Engineering an antibody Fv against a Blastocystis cyclin-dependent kinases regulatory subunit

Target sequence: MEDIVERYGERFTDEDYEYRQVTIRKEYAKRIPRGKLLSEPEWRELGIHMSHGWEHYCEYRPQSNVLLFRRPIGTDGRTGHVDPELAAQMKKKFRMEYGLE

Starting Fv: VH: QVQLVQSGAEVKKPGASVKVSCKASGYKLGLYVTSWVRQAPGQGIEWMGWIFAMLNHTNYAQKVQGRVTMTTDRSTSTAYMDLRSLRSDDTAVYYCAREPEGFFLPDMLIYSMDVWGQGTTVTVSS VL: DVVMTQSPLSLPVTLGQPASISCRSSQSLDNSGDGDLLNWFQQRPGQSPRRLIYKTSKRDSGVPDRFSGSGSGTDFTLKISRVEAEDVGFYYCMQVLGFKYTFGGGTKVEIK

Predicted structure:
Amino acid sequence: MEDIVERYGERFTDEDYEYRQVTIRKEYAKRIPRGKLLSEPEWRELGIHMSHGWEHYCEYRPQSNVLLFRRPIGTDGRTGHVDPELAAQMKKKFRMEYGLE
Amino acid sequence: QVQLVQSGAEVKKPGASVKVSCKASGYKLGLYVTSWVRQAPGQGIEWMGWIFAMLNHTNYAQKVQGRVTMTTDRSTSTAYMDLRSLRSDDTAVYYCAREPEGFFLPDMLIYSMDVWGQGTTVTVSS
Amino acid sequence: DVVMTQSPLSLPVTLGQPASISCRSSQSLDNSGDGDLLNWFQQRPGQSPRRLIYKTSKRDSGVPDRFSGSGSGTDFTLKISRVEAEDVGFYYCMQVLGFKYTFGGGTKVEIK
């Protein structure tokens, strides 16, 4: 199996989402269609391996080999579904930390 | 209370370096692009570059390419602009500014620089 | 690189009279028919720049309706219908093609 991923970025969050980036090796960048966001089956078929619930939400136009991902706060990585209690807990924690109450 | 607070005024000699800090509060620096501009006395505004902290990816204006380094420290929520080999024509007020969320989408480019720092005066004289 | 040319460089205006500032780009700022990528900024004496107009003609939040923008392609105009004392300062146009910015040289508005 080809190892097309150069780097999986560290995860971080805001009030609503968890984010990360995935950088693929430049020789494979042409496999990413321009103007199109990949569905979960599509980016898994490309060779990106992550837990469930991640959405390719933004094309990073300055660097074609970078994919930007997010998923809702509280997403269970085993199932891809939002746990409402965890989501509320994480949102309250961030609002307190960043003075958004 | 989104705001950017910059470091204080600097006086430098030609050939020295300056590092201006820009502390962000009320938002996560890592999710946003931070731009740097400068304004020489009695002159217009000149864009210097930006940094996208999520990717540690920079884009510099050609005029300062090779002399500028932009960085971030997410643990202190602070962006930095380091300008080397200073000349008298680098005397200016330096500003940091936040780009809006979604900056890379075509329609969001037009909302550019929605939050500005107060400015940092850098004077380069012998 | 895109070059932005502003005129006039200095604009003394009688209080209550209109003011008009021109900005010309070296290439079209058309965003595929979705509005031109041209912004206007105001800088009052001793202050940081403030965004006034985005997408050629749209006023930013809290901007008085005496400010209006127009134009397309390479030619753009900022108008102040009746200049007030608080409008003194510098005005800049700015373009954003290719994730690189270019400001115009600025126009100083002052009350004569």
């Amino acid at each position: 199996m080809e190892d097309i991923v150069e780097r999986y970025g560290e995860r971080f969050t805001d009030e609503d989402y968890e984010y990360r980036q995935v950088t693929i090796r430049k020789e494979y960048a042409k496999r990413i269609p321009r103007g199109k966001l990949l569905s979960e089956p599509e980016w898994r078929e490309l060779g990106i391996h992550m837990s469930h619930g991640w959405e390719h939400y933004c094309e990073y136009r300055p660097q074609s080999n970078v994919l930007l991902f997010r998923r809702p706060i509280g997403t269970d990585g085993r199932t891809g579904h939002v746990d409402p209690e965890l989501a509320a807990q994480m949102k309250k924690k961030f609002r307190m930390e960043y003075g958004l109450e | 209370q989104v705001q950017l607070v910059q470091s204080g005024a600097e006086v430098k000699k030609p050939g020295a370096s300056v590092k201006v800090s820009c502390k962000a509060s009320g938002y996560k620096l890592g999710l946003y692009v931070t731009s740097w501009v400068r304004q020489a006395p009695g002159q217009g505004i000149e864009w210097m570059g930006w940094i996208f902290a999520m990717l540690n990816h920079t884009n510099y204006a050609q005029k300062v390419q090779g002399r500028v380094t932009m960085t971030t420290d997410r643990s202190t929520s602070t962006a930095y602009m380091d300008l080397r080999s200073l000349r008298s024509d680098d005397t200016a007020v330096y500003y940091c500014a936040r780009e809006p969320e979604g900056f890379f989408l075509p329609d969001m480019l037009i909302y550019s620089m929605d939050v500005w720092g107060q400015g940092t005066t850098v004077t380069v004289s012998s | 690189d895109v070059v932005m040319t502003q005129s006039p460089l200095s604009l003394p205006v009688t209080l209550g009279q209109p003011a008009s500032i021109s900005c010309r780009s070296s290439q079209s700022l058309d965003n595929s028919g979705d509005g031109d990528l041209l912004n206007w900024f105001q800088q009052r004496p001793g202050q940081s720049p403030r965004r006034l107009i985005y997408k050629t003609s749209k006023r930013d939040s809290g901007v008085p309706d005496r400010f209006s923008g127009s134009g397309s392609g390479t030619d753009f105009t900022l108008k102040i219908s009746r200049v007030e004392a608080e409008d003194v300062g510098f005005y800049y146009c700015m373009q954003v093609l290719g994730f690189k910015y270019t400001f115009g040289g600025g126009t100083k508005v002052e009350i004569k």

The target was the cyclin-dependent kinases regulatory subunit of Blastocystis. None of these antibodies was made or assayed, and all structures and binding outcomes are computed predictions. Numbering is sequential along each chain, and antibody residues are marked VH or VL.

The site centred on the target loop from Tyr60 to Gln63. VH Phe52, Leu55, His57 and Phe104 gathered around target Tyr60, while VH Pro106 and VL Phe99 lay against target Arg61. Elsewhere, VH Leu31 met target Phe12, Asp14 and Tyr19, and VH Lys28 reached Tyr98 in a target helix. Each new design was built from, and compared with, the best so far, called the working design.

1. VH Glu101Val appeared beneficial to predicted binding. The glutamate, in CDR-H3, had placed its negative charge close to target Asp14. Valine made no steady contact, and VH Leu31 lost its packing against that aspartate, so the gain probably came from relieving repulsion. The change was kept.

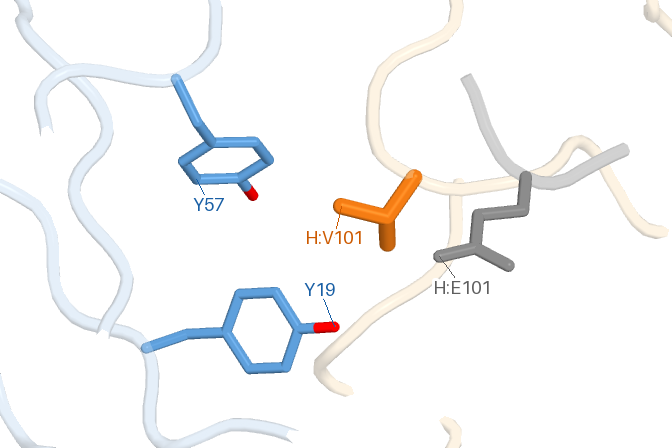
VH Glu101Val with target Tyr19 and Tyr57, showing the old side chain in gray, the new in orange and target residues in blue. Dashes in these pictures mark polar contacts in a single prediction; the description keeps to bonds found in a majority of the models.

2. With VH Phe52Tyr/Leu109Val, predicted binding deteriorated. Either ring at CDR-H2 position 52 rested on target Tyr60, neither residue at CDR-H3 position 109 made steady contact, and VH Phe103 gained packing against target Tyr57. These contacts did not explain the decline, and both changes were dropped.

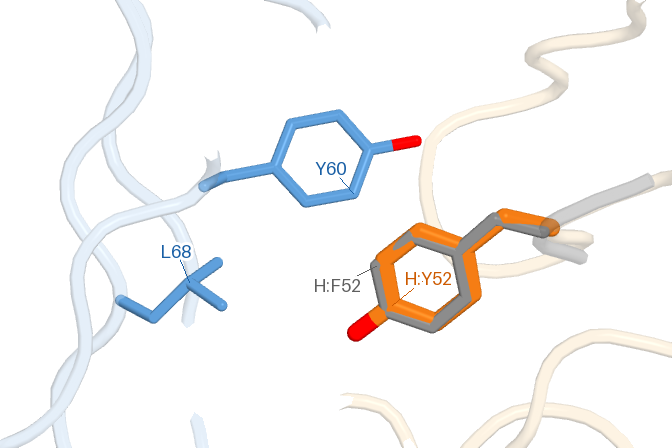
VH Phe52Tyr with target Tyr60 and Leu68.

3. After VH Gly102Asp, modelled binding moved downward. This CDR-H3 position only grazed target Cys58 before and after, while VH Leu31 and Phe103 gained contacts with target Asp14 and Tyr57, respectively. Packing offered no explanation, but negative charge may have been unwelcome here, as at the adjacent position. Glycine stayed.

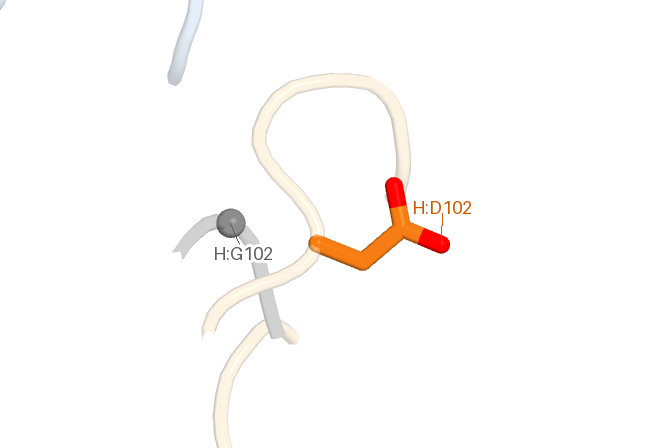
VH Gly102Asp, with the earlier binder laid onto the new pose.

4. VH Gly26Tyr/Lys28Gly/Phe52Met made the predicted interaction far weaker. In CDR-H1, VH Gly26 had skimmed target Tyr98 and Leu100, and VH Lys28 had lain against target Phe94 and Tyr98. VH Phe52 had met target Tyr60. The variant could not be placed reliably, so its contacts were unknown and no single change could be blamed. It was discarded.

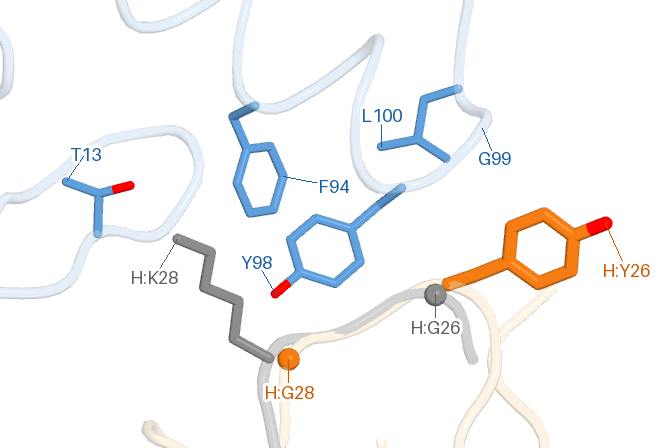
VH Gly26Tyr/Lys28Gly with target Thr13, Phe94, Tyr98 and Leu100.

5. The VH Lys28Thr/VL Gly33Tyr variant was modelled as a stronger binder. VH Thr28 exchanged the lysine's helix contacts for a hydrogen bond to the backbone of target Thr13, a role suited to a short hydroxyl-bearing side chain. In CDR-L1, where glycine had made no steady contact, VL Tyr33 lay against target Arg34, Gly35 and Arg61. Framework VH Arg74 also hydrogen-bonded to the backbone of target Arg11, and VH Leu31 and Phe103 picked up target Asp14 and Tyr57. Both changes were carried forward.

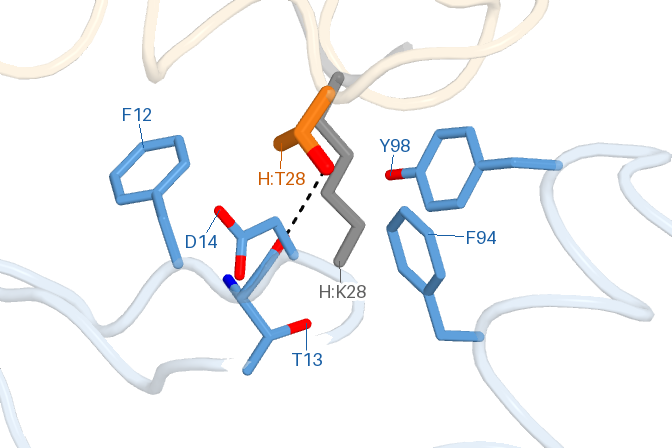
VH Lys28Thr with target Phe12, Thr13, Asp14, Phe94 and Tyr98.

6. VH Met54Ala/Leu55Arg/Tyr111Leu appeared severely detrimental to predicted binding. In CDR-H2, VH Met54 had covered target Phe12 and Gln21, and VH Leu55 had fitted against target Gln21, Tyr60 and Val66. VH Tyr111 in CDR-H3 had only brushed target Arg61 and Pro62. No dependable pose emerged, perhaps because this largely nonpolar patch tolerated lost bulk or added charge poorly. The changes were dropped.

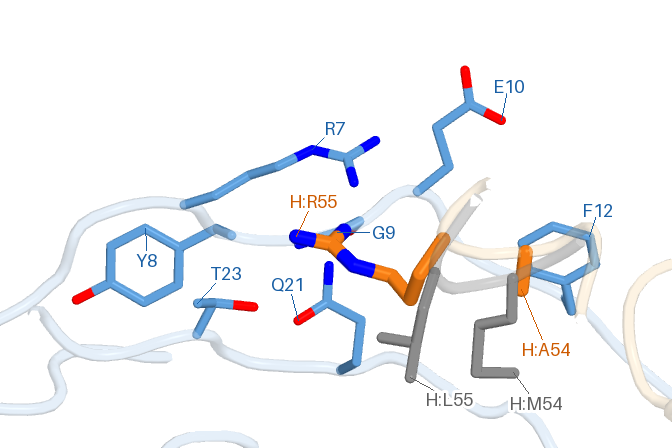
VH Met54Ala/Leu55Arg laid onto the earlier design's pose, with target residues including Glu10, Phe12 and Gln21.

7. With VH Gly102Asn, predicted binding held steady. Asparagine, like glycine, scarcely reached target Cys58. Because it resembles aspartate in size but is neutral, the result suggested that charge, more than bulk, had caused the loss in design 3. The working design kept glycine.

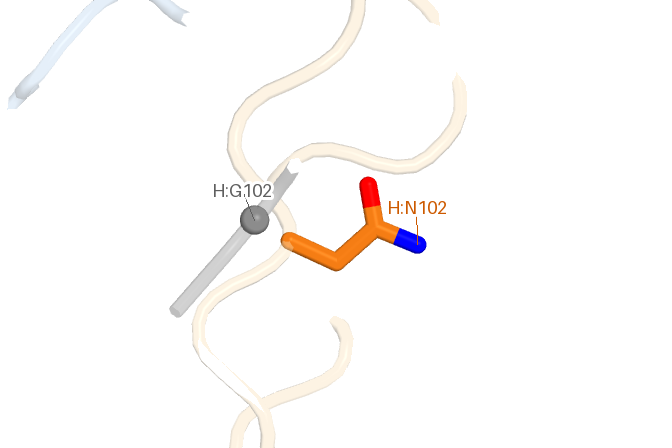
VH Gly102Asn, with no target residue close enough to be drawn.

8. After VH His57Asp/VL Ser32Lys/VL Asp34Tyr, computed binding fell. In CDR-H2, VH Asp57 kept the hydrogen bond to target Tyr60 and added one to Gln63, but lost the histidine's packing against both. In CDR-L1, position 32 still made no steady contact, while VL Tyr34 traded a salt bridge with target Arg61 for packing against it and a hydrogen bond to target Glu59. VL Tyr33 left target Arg61, and VH Phe103 left target Tyr57. The extra hydrogen bonds apparently did not repay these losses, and nothing was kept.

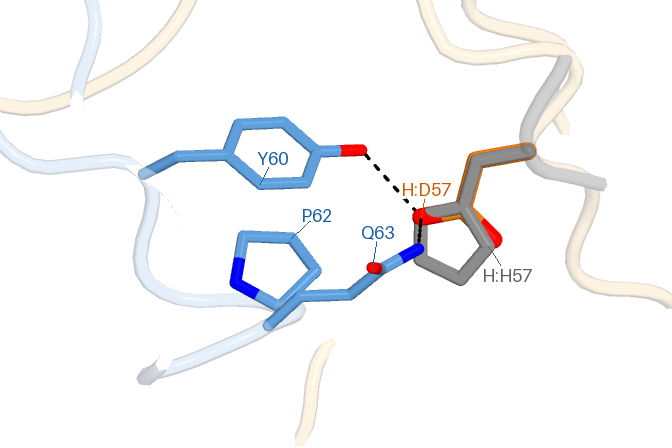
VH His57Asp with target Tyr60, Pro62 and Gln63.

9. VH His57Tyr/VL Tyr33Thr/VL Phe99Asp made the modelled interaction much weaker. VH Tyr57 touched target Gln63 but no longer engaged Tyr60. VL Thr33 and, in CDR-L3, VL Asp99 made no steady contacts, whereas the rings they replaced had together covered target Arg34, Gly35, Arg61 and Pro62. The pose shifted, giving CDR-H2 new contacts with target Phe12, Tyr19 and Leu68 but costing others with Gln21, Tyr60 and Pro62. A loosened hold on the central loop was a plausible cause, and the design was rejected.

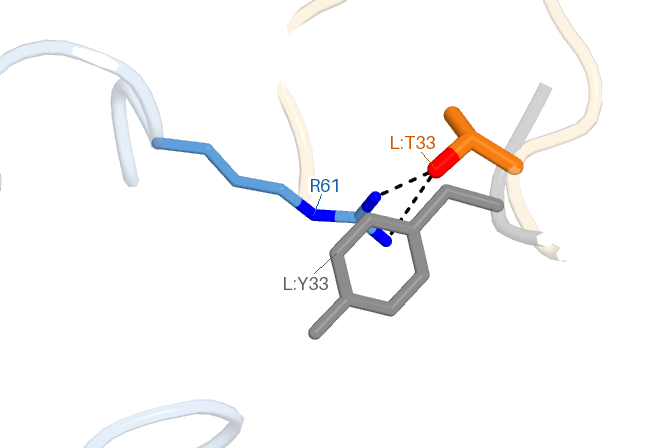
VL Tyr33Thr with target Arg61, the earlier binder laid onto the new pose.

10. The VH Met54Ala/VH Phe104Met/VL Phe99Leu variant was predicted to be a far weaker binder. VH Ala54 kept target Phe12 but lost Gln21, and VL Leu99 kept target Pro62 but lost Arg61. The VL Asp34 salt bridge also disappeared. VH Met104 settled against target Leu37 and Cys58, where phenylalanine had made only glancing contacts, but this and other new CDR-H3 packing seemingly could not compensate. The working design stood.

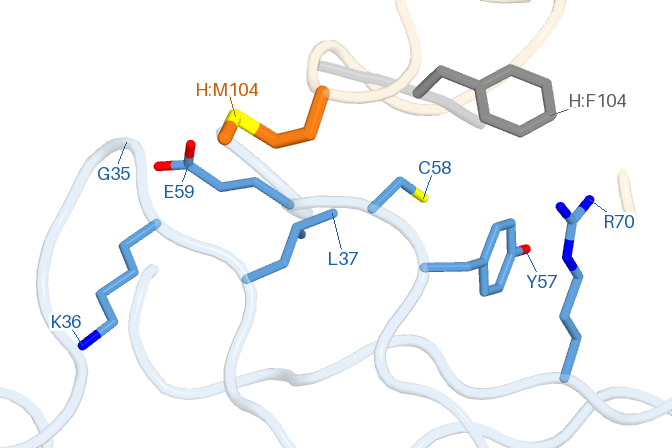
VH Phe104Met with target residues including Leu37, Tyr57 and Cys58.

11. VL Tyr33Asn appeared inconsequential for predicted binding. The ring's packing against target Arg34, Gly35 and Arg61 shrank to a light touch on Arg61, and VH Phe103 left target Tyr57. The ring thus seemed dispensable, hinting that VH Lys28Thr mattered in design 5, although simply replacing VL Gly33 might also have helped. Tyrosine was retained.

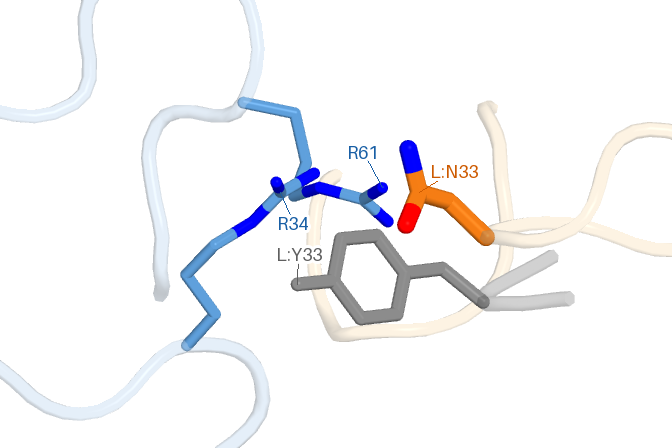
VL Tyr33Asn with target Arg34 and Arg61, the earlier binder laid onto the new pose.

12. With VH Gly30Gln/Phe103Gly/Leu105Arg, predicted binding improved. In CDR-H1, VH Gln30 turned a marginal contact with target Phe12 into packing. In CDR-H3, VH Arg105 reached target Leu37, where leucine had made no steady contact, while VH Gly103 gave up target Tyr57 and only skimmed Cys58 and Glu59. Long polar side chains can pack through their methylene groups, which may have helped, but no change was isolated. All three entered the working design.

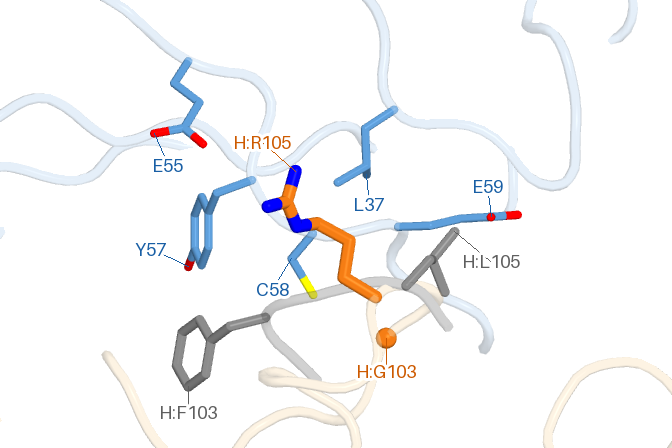
VH Phe103Gly/Leu105Arg with target Leu37, Glu55, Tyr57, Cys58 and Glu59, the earlier binder laid onto the new pose.

13. After VH Asp107Gly, modelled binding moved neither up nor down. The CDR-H3 aspartate had no steady partner on the target, and glycine merely brushed target Leu37, Glu59 and Arg61. Little seemed lost or gained, and aspartate stayed.

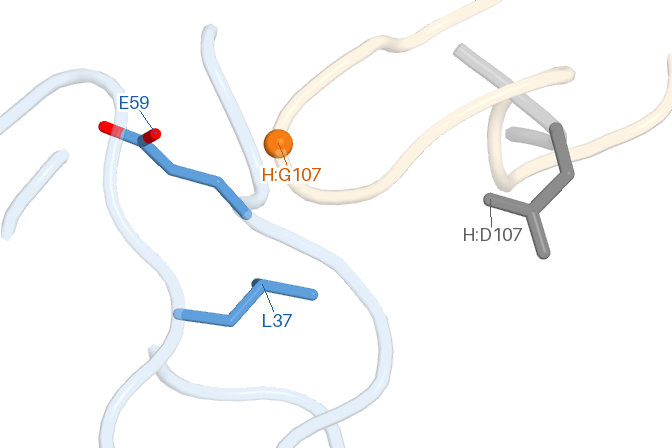
VH Asp107Gly with target Leu37 and Glu59, the earlier binder laid onto the new pose.

14. VH Pro100Lys/VH Ile110Phe/VL Asp34Tyr made the predicted interaction neither stronger nor weaker. Neither CDR-H3 position engaged the target steadily, before or after. VL Tyr34 again replaced the salt bridge with packing against target Arg61 and a hydrogen bond to Glu59, perhaps an even trade. VL Tyr33 lost target Arg61, and VH Arg74 lost its bond to target Arg11. The changes were not adopted.

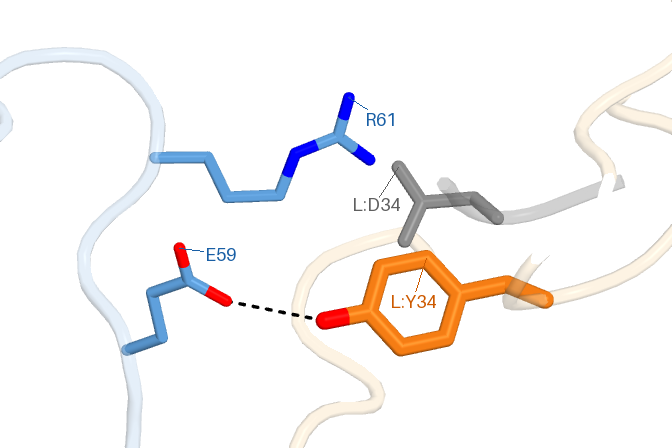
VL Asp34Tyr with target Glu59 and Arg61.

15. The VH Gln30Glu/Val101Gln/Arg105Leu variant was modelled as a much weaker binder. VH Glu30 still met target Phe12, but VH Gln101 lost the contact that valine had by now formed with target Tyr60, and VH Leu105 lost target Leu37. The pose shifted, moving VH Met54 from target Gln21 to Tyr19 and breaking contacts with target Arg11 and Asp14. Lost packing and a more negative charge near an acidic surface may both have contributed. The design was discarded.

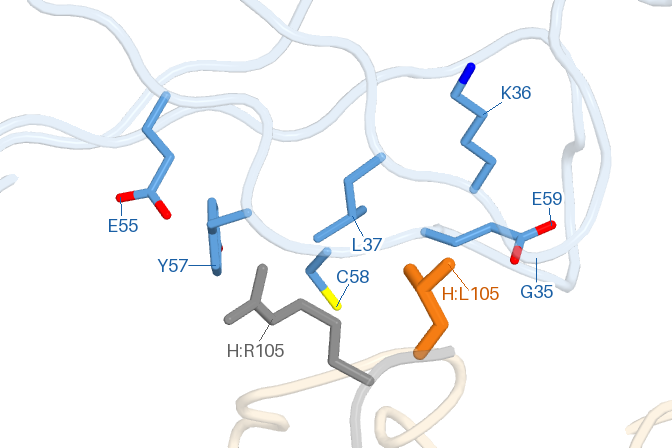
VH Arg105Leu with target residues including Leu37, Glu55 and Glu59.

16. VH Leu55Val appeared to make no difference to predicted binding. Valine preserved the contacts with target Gln21, Tyr60 and Val66, and VH Met54 additionally reached target Arg20. A smaller aliphatic side chain apparently sufficed here, but leucine was kept.

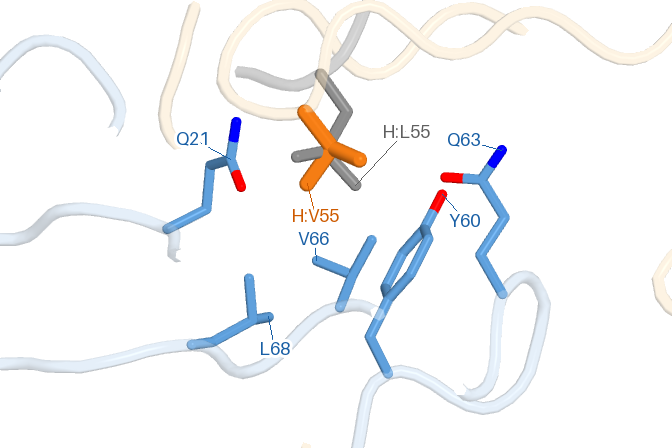
VH Leu55Val with target Gln21, Tyr60, Gln63, Val66 and Leu68.

17. With VH Met108Gly/VL Asp34Tyr, computed binding held steady. Glycine removed a CDR-H3 contact with target Tyr57. VL Tyr34 once more exchanged the salt bridge for contacts with target Glu59 and Arg61, as VL Tyr33 lost Arg61. This second neutral result with VL Tyr34 suggested that the loss in design 8 involved the other changes made there. Neither change was kept.

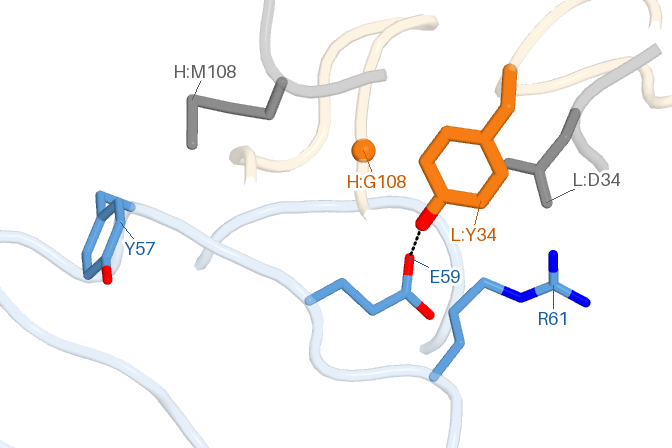
VH Met108Gly/VL Asp34Tyr with target Tyr57, Glu59 and Arg61.

Design 12 was the best overall and was predicted to bind far better than the starting Fv. It carried VH Lys28Thr/Gly30Gln/Glu101Val/Phe103Gly/Leu105Arg and VL Gly33Tyr.

Final Fv: VH: QVQLVQSGAEVKKPGASVKVSCKASGYTLQLYVTSWVRQAPGQGIEWMGWIFAMLNHTNYAQKVQGRVTMTTDRSTSTAYMDLRSLRSDDTAVYYCAREPVGGFRPDMLIYSMDVWGQGTTVTVSS VL: DVVMTQSPLSLPVTLGQPASISCRSSQSLDNSYDGDLLNWFQQRPGQSPRRLIYKTSKRDSGVPDRFSGSGSGTDFTLKISRVEAEDVGFYYCMQVLGFKYTFGGGTKVEIK

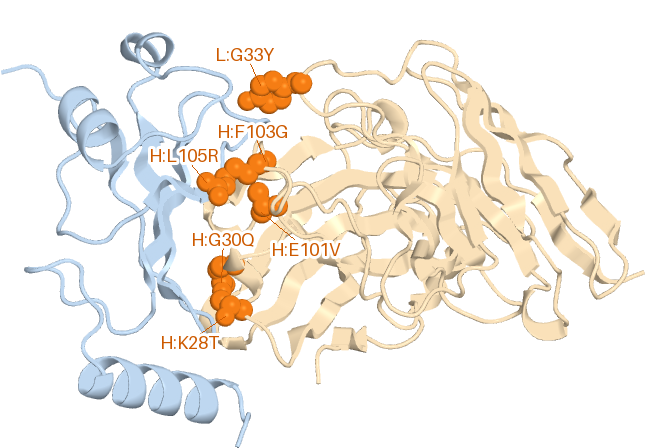
The final complex, with the target pale blue, the binder pale orange and side chains that differ from the start as orange spheres.

The predictions favored a binder that enclosed the target's central loop in rings: VH Phe52 and His57 at target Tyr60, VH Trp50 at target Pro62, and VL Phe99 at target Arg61 and Pro62. Beside these, they favored nonpolar side chains, with VH Leu31 and Met54 over target Phe12 and leucine or valine at VH 55. Target Arg61 accepted either aspartate or tyrosine at VL 34. The gains came with a small nonpolar residue at VH 101, a hydrogen-bonding threonine at VH 28, and long side chains at VH 30 and 105 that reached target Phe12 and Leu37, although only the first was tested alone. Framework VH Arg74 supplied a salt bridge to target Glu10, while VL 33 and VH 107 and 108 tolerated smaller residues.

The clearest feature to avoid was negative charge at VH 101 or 102. Designs that replaced VH Phe52, Met54 or His57, or VL Phe99, were also consistently predicted to bind worse, always in company with other changes, so the predictions favored leaving that core intact.